# Designing a minibinder against the UPF0346 protein BA_2302

This site on UPF0346 protein BA_2302/GBAA_2302/BAS2147 poses a mixed chemical problem. A helix rich in lysine, histidine and arginine runs into a loop bearing alanine, leucine and phenylalanine, so a binder must accommodate charge, hydrocarbon and polar backbone within a short stretch.

Target sequence: MKKTFYHYMMKHRAALFSNEISNLAEAMYDDLSFPKQSEDYDEISSYLELSGMLESMSIFDEAWDLYIQDR

Starting binder, 82 residues: SPRVEALKQELIAKVRKWIEDEFGKGLDQSDIDDWVAVAVSNIDEFIKLNGGTVNQAQMDGLFEAIQAKFGRVIREFIADNQ

The predicted pose of the binder on its target:
Amino acid sequence: MKKTFYHYMMKHRAALFSNEISNLAEAMYDDLSFPKQSEDYDEISSYLELSGMLESMSIFDEAWDLYIQDR
Amino acid sequence: SPRVEALKQELIAKVRKWIEDEFGKGLDQSDIDDWVAVAVSNIDEFIKLNGGTVNQAQMDGLFEAIQAKFGRVIREFIADNQ
Repeated sequence: MKKTFYHYMMKHRAALFSNEISNLAEAMYDDLSFPKQSEDYDEISSYLELSGMLESMSIFDEAWDLYIQDR
Repeated sequence: SPRVEALKQELIAKVRKWIEDEFGKGLDQSDIDDWVAVAVSNIDEFIKLNGGTVNQAQMDGLFEAIQAKFGRVIREFIADNQ
């Protein structure tokens, strides 16, 4: 299966112990408009900034780094 | 601790088998490996939160919690990727 950032993040919804990454994953899941097929950092970053989904973009950068390491 | 590591590895094996038995038709092997990796992270966090020690009863309870949470999330994941 193709591993997009969205696909990677949906697995973090299984966290038993809530954290900033799992909270981001839940917020992404609840957003029907999220660009699920994008693999472009700048596109997703701009989307998240404009949506106001995150209080701080550092959480997205951390999640993105994990995604790149695991890909 | 060798005892803690043995309990951890036993639980990981139980989780992998449970995912394979319950969801193997809906997931490819790469997805199964990823879900097991997520479970390992949860088990490690549980052990850390308990000061680096656990007993069998705590690991049994953790397995039940994993089945409840992962079961729902994996089913949603499979449904979304059909």

All structures and binding effects described here are predicted by computation, and none is measured in the laboratory.

The binder starts with its second and third helices against the site. On helix 2, D31 and D34 pair with target K11, N42 meets the loop backbone, and E45, F46 and L49 gather around target F17. Helix 3 runs alongside, from K69 at target L16 to F77 at target H7. Each design modifies the best so far, called the reference.

## Design 1: A65I and F70E

Together, A65I and F70E are computed to be favorable, and this design becomes the reference. On helix 3, isoleucine rests against target L16, which alanine only grazes, while glutamate keeps phenylalanine's contact with target A14. Binder N42 and N81 gain hydrogen bonds to the target's A14 backbone and H7, respectively, although W35 and F77 lose some packing. Better coverage of the leucine may help, but neither replacement is isolated.

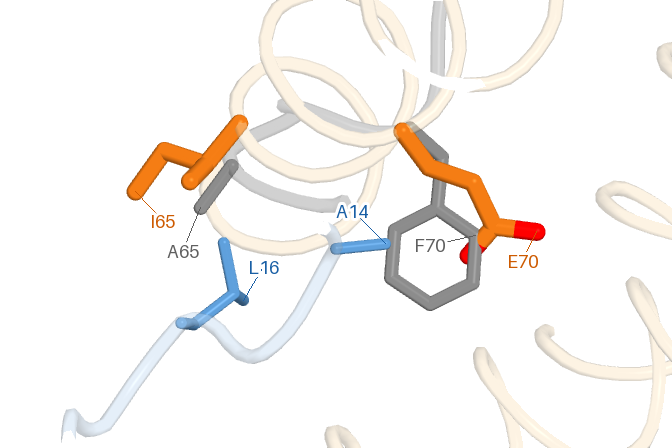
F70E and A65I beside target A14 and L16, with old side chains gray, new ones orange and target residues blue. Only one of the repeated predictions is pictured each time, with dashes for its possible hydrogen bonds; the description keeps to bonds found in a majority of the models.

## Design 2: S30P, W35Y and K69R

With S30P, W35Y and K69R, predicted binding is essentially unchanged, and the reference stays. Position 30 has no lasting contact either way. Tyrosine touches target A14 as well as K11, and arginine adds hydrogen bonds to the backbone of target R13 and A15. Losses elsewhere, including binder D31's salt bridge to K11, may offset these gains.

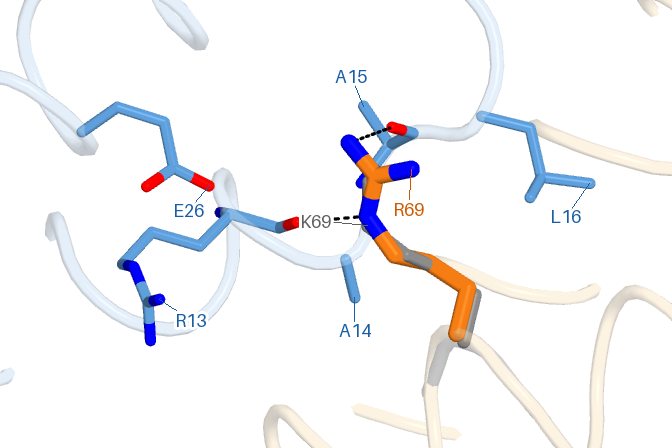
K69R with target R13, A14, A15, L16 and E26.

## Design 3: K48R

K48R is computed to be neutral and is not retained. The replacement preserves a positive charge on helix 2, and neither side chain steadily engages the target.

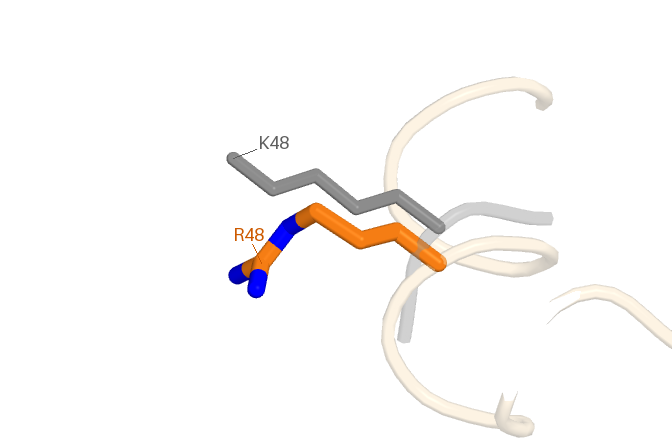
K48R, with no target residue near enough to draw.

## Design 4: D34Y

D34Y is predicted to impair binding severely and is discarded. The aspartate on helix 2 forms salt bridges with target K3 and K11. Tyrosine still lies against K11 but supplies neither bridge, and neighboring binder D31 loses its own. These lysines appear to need a countercharge, which aromatic packing cannot supply.

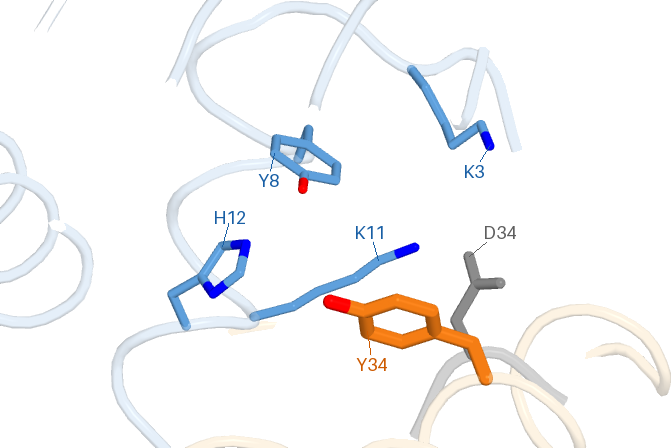
D34Y among target K3, Y8, K11 and H12.

## Design 5: N42D

Predicted binding is stronger with N42D, which enters the reference. Aspartate keeps the hydrogen bond to the backbone of target L16, gives up the one to A14, and extends its packing from L16 to A15 and F17. Binder D31, D34 and V38 also gain packing on target K11, Y8 and H12, respectively. Since size hardly changes, the likely explanation is that a carboxylate better suits the loop's backbone NH groups and the nearby positive charge.

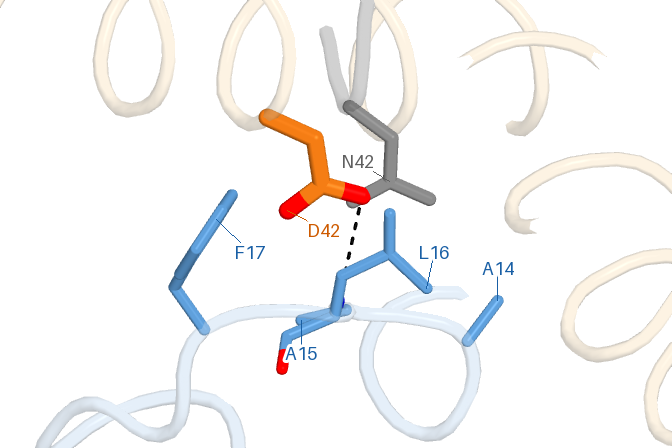
N42D beside target A14, A15, L16 and F17.

## Design 6: V38S and V73W

The pair V38S and V73W is computed to be highly unfavorable, so both valines stay. In the reference, V38 contacts target K11, H12, A14 and A15, while V73 covers R13 and A14. The new complex cannot be modelled reliably. Serine may remove useful hydrophobic surface and tryptophan may crowd the interface, but both ideas are conjecture.

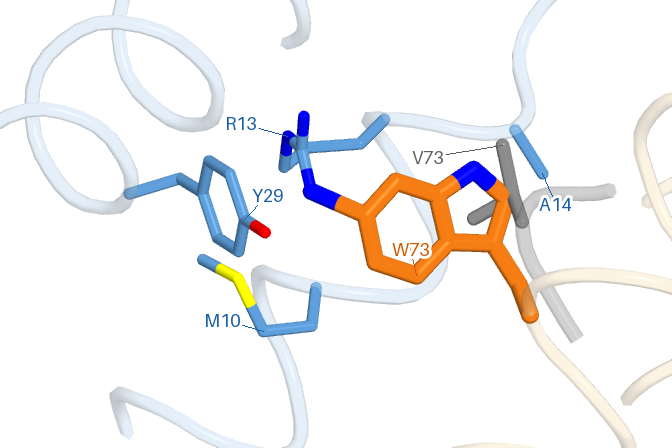
V73W with target M10, R13, A14 and Y29.

## Design 7: S30A and I66V

Combining S30A with I66V makes predicted binding much weaker, and neither is kept. Position 30 loses a faint contact with target K3, while position 66 only brushes target L16 before and after. Binder D34 loses its packing on target Y8, and binder R72 approaches the similarly charged target R13. These modest shifts do not readily explain so large a loss.

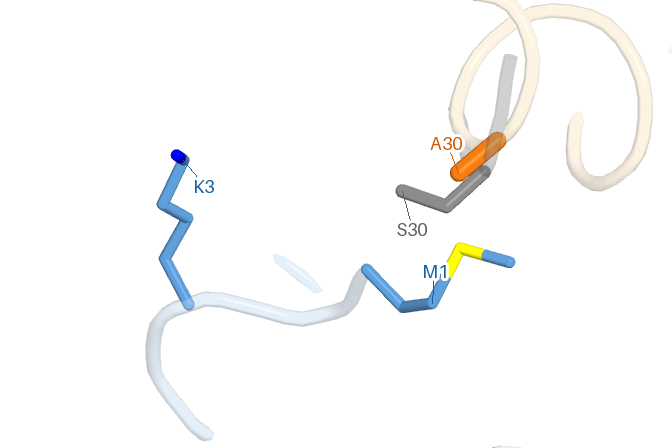
S30A near target M1 and K3.

## Design 8: D31N and E45H

D31N and E45H together are predicted to impair binding greatly, leaving the reference in place. Asparagine loses both the salt bridge and the packing with target K11, whereas histidine preserves contact with target F17. Binder V38 also slips away from target H12 and A15. The missing bridge is a plausible cause, although both replacements remove negative charge from helix 2.

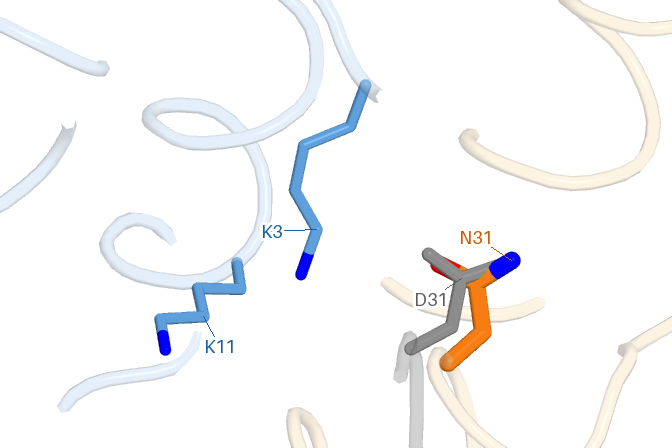
D31N near target K3 and K11.

## Design 9: D42R, F46Y and L62A

For D42R, F46Y and L62A, predicted binding is far weaker, and the design is dropped. In the reference, D42 sits on the target loop, F46 meets F17, and L62 grazes L16. The new binder has no dependable placement from which to read contacts. Reversing the charge at 42 is one suspect, but the added hydroxyl or the shortened leucine could also matter.

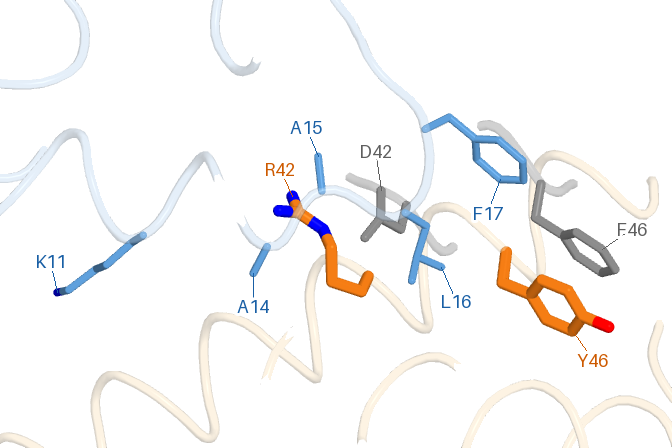
D42R and F46Y with target K11, A14, A15, L16 and F17.

## Design 10: K25E, W35Y and E70F

K25E, W35Y and E70F are jointly predicted to improve binding, and all three pass into the reference. Tyrosine adds target A14 to its K11 contact, the restored phenylalanine also meets A14, and binder D42 gains a hydrogen bond to the backbone of target F17. Position 25, on helix 1, stays off the interface. A less polar setting for A14 may help, though the credit cannot be divided, and W35Y also appears in the neutral design 2.

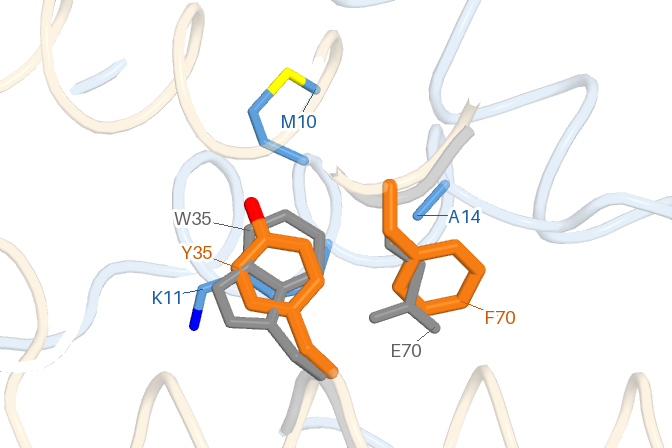
W35Y and E70F beside target M10, K11 and A14.

## Design 11: D42Y

On its own, D42Y is computed to be strongly unfavorable, so aspartate remains. Tyrosine still contacts target A15, L16 and F17 and finds a hydrogen bond to N19, but it forfeits those to the L16 and F17 backbone. This suggests that covering the loop is worth less than meeting its backbone with a compact acceptor.

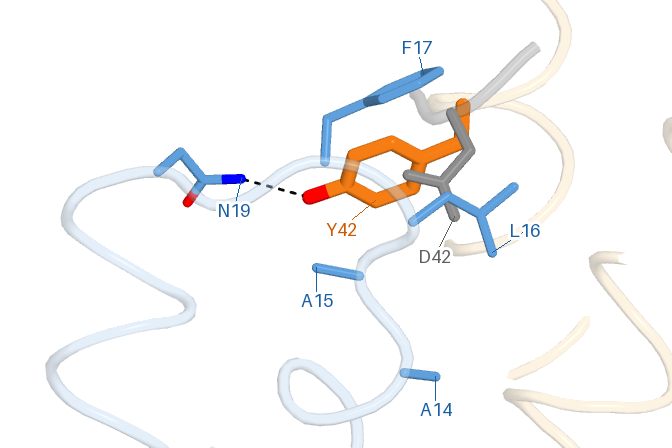
D42Y with target A14, A15, L16, F17 and N19.

## Design 12: K48R and I65A

K48R with I65A leaves predicted binding about level, and the reference is unchanged. Position 48 again has no persistent contact, and here even alanine at 65 reaches target L16. The larger side chain seems dispensable in this background, which cautions against crediting it alone for design 1.

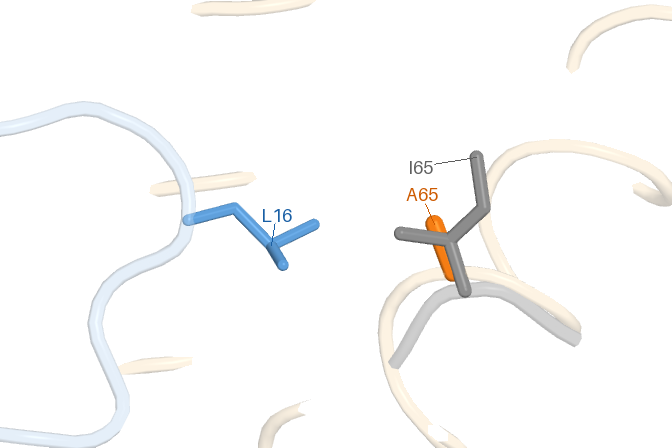
I65A beside target L16.

## Design 13: D42N, I65A and F77M

Predicted binding is much weaker after D42N, I65A and F77M, and none is carried forward. Asparagine holds target L16 but releases A15 and F17, while alanine scarcely reaches L16. Methionine only skims target H7, where phenylalanine spans H7, M10 and K11. Design 5 implicates D42N and design 12 suggests that I65A is tolerable, but the cost of F77M remains unresolved.

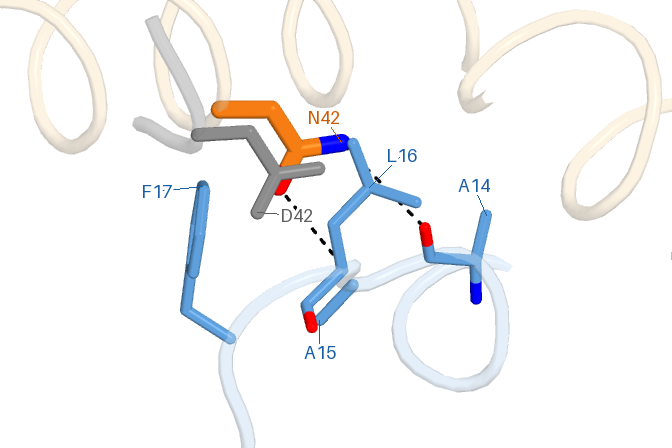
D42N with target A14, A15, L16 and F17.

## Design 14: E76K and D80E

The replacements E76K and D80E are computed to make little difference and are not adopted. Near the end of helix 3, position 76 loses its salt bridge to target R13, while the longer acid at 80 gains packing and a hydrogen bond with target Y29. The effects may cancel, or both may be small.

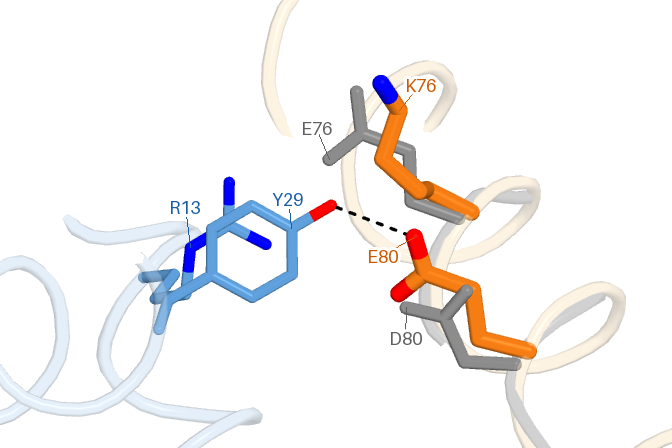
D80E and E76K near target R13 and Y29.

## Design 15: R75K

R75K has no appreciable effect on predicted binding, so the reference stands. The charge on helix 3 is conserved, and neither residue keeps in contact with the target.

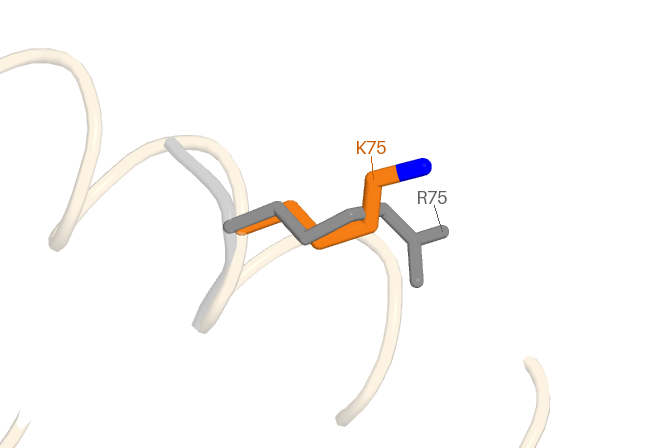
R75K, with no target residue within drawing distance.

## Design 16: D42L and F46I

D42L and F46I are predicted to impair binding sharply and are set aside. Both new residues touch target F17, and leucine also meets L16, but its side chain cannot hydrogen-bond to their backbone. Binder D31 also trades its bridge to target K11 for one to K3. Unpartnered backbone groups would fit design 11, though losing the ring at 46 may contribute.

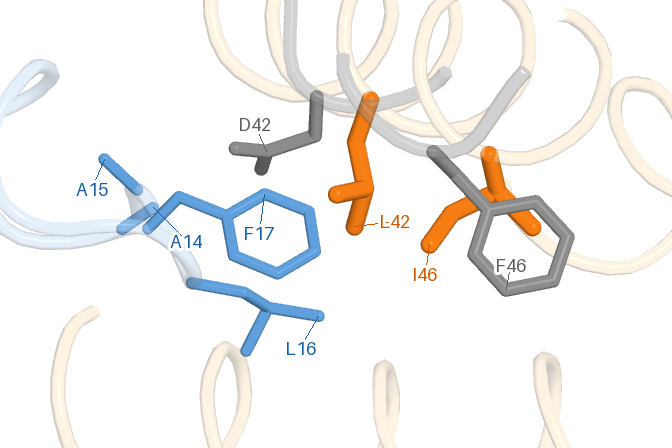
D42L and F46I beside target A14, A15, L16 and F17.

## The final design and what the target wants

Design 10 is the overall best, with predicted binding much stronger than at the start. It carries K25E, W35Y, N42D and A65I, with position 70 back to phenylalanine.

Final sequence: SPRVEALKQELIAKVRKWIEDEFGEGLDQSDIDDYVAVAVSDIDEFIKLNGGTVNQAQMDGLFEIIQAKFGRVIREFIADNQ

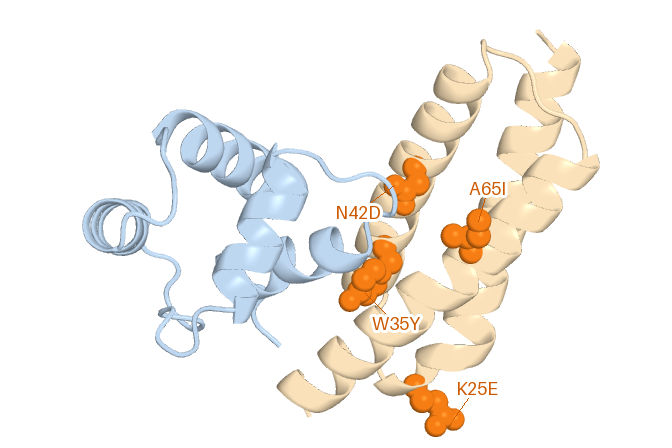
The final complex, with the target pale blue, the binder pale orange and side chains that differ from the start as orange spheres.

The predictions favor acids on binder helix 2. The clearest cases are D42, which hydrogen-bonds to the backbone of target L16 and F17, and D34, which bridges target K3 and K11, probably supported by D31.

Around these, the favored model places binder Y35, V38, K69, F70 and V73 against target A14, binder E45, F46 and L49 against F17, and binder F77 across H7, M10 and K11. This argues for compact hydrophobic residues at 38 and 73 with aromatic rings nearby, although none of these positions is varied alone. Binder positions 48, 65 and 75 tolerate the replacements tried, as do 76 and 80 when changed together.

The predictions argue against neutralizing the acids that face the lysines, putting a bulky, nonpolar or positive side chain at 42, and pairing V38S with V73W or S30A with I66V. They favor keeping the salt bridges and backbone hydrogen bonds intact and fitting the hydrophobic packing around them.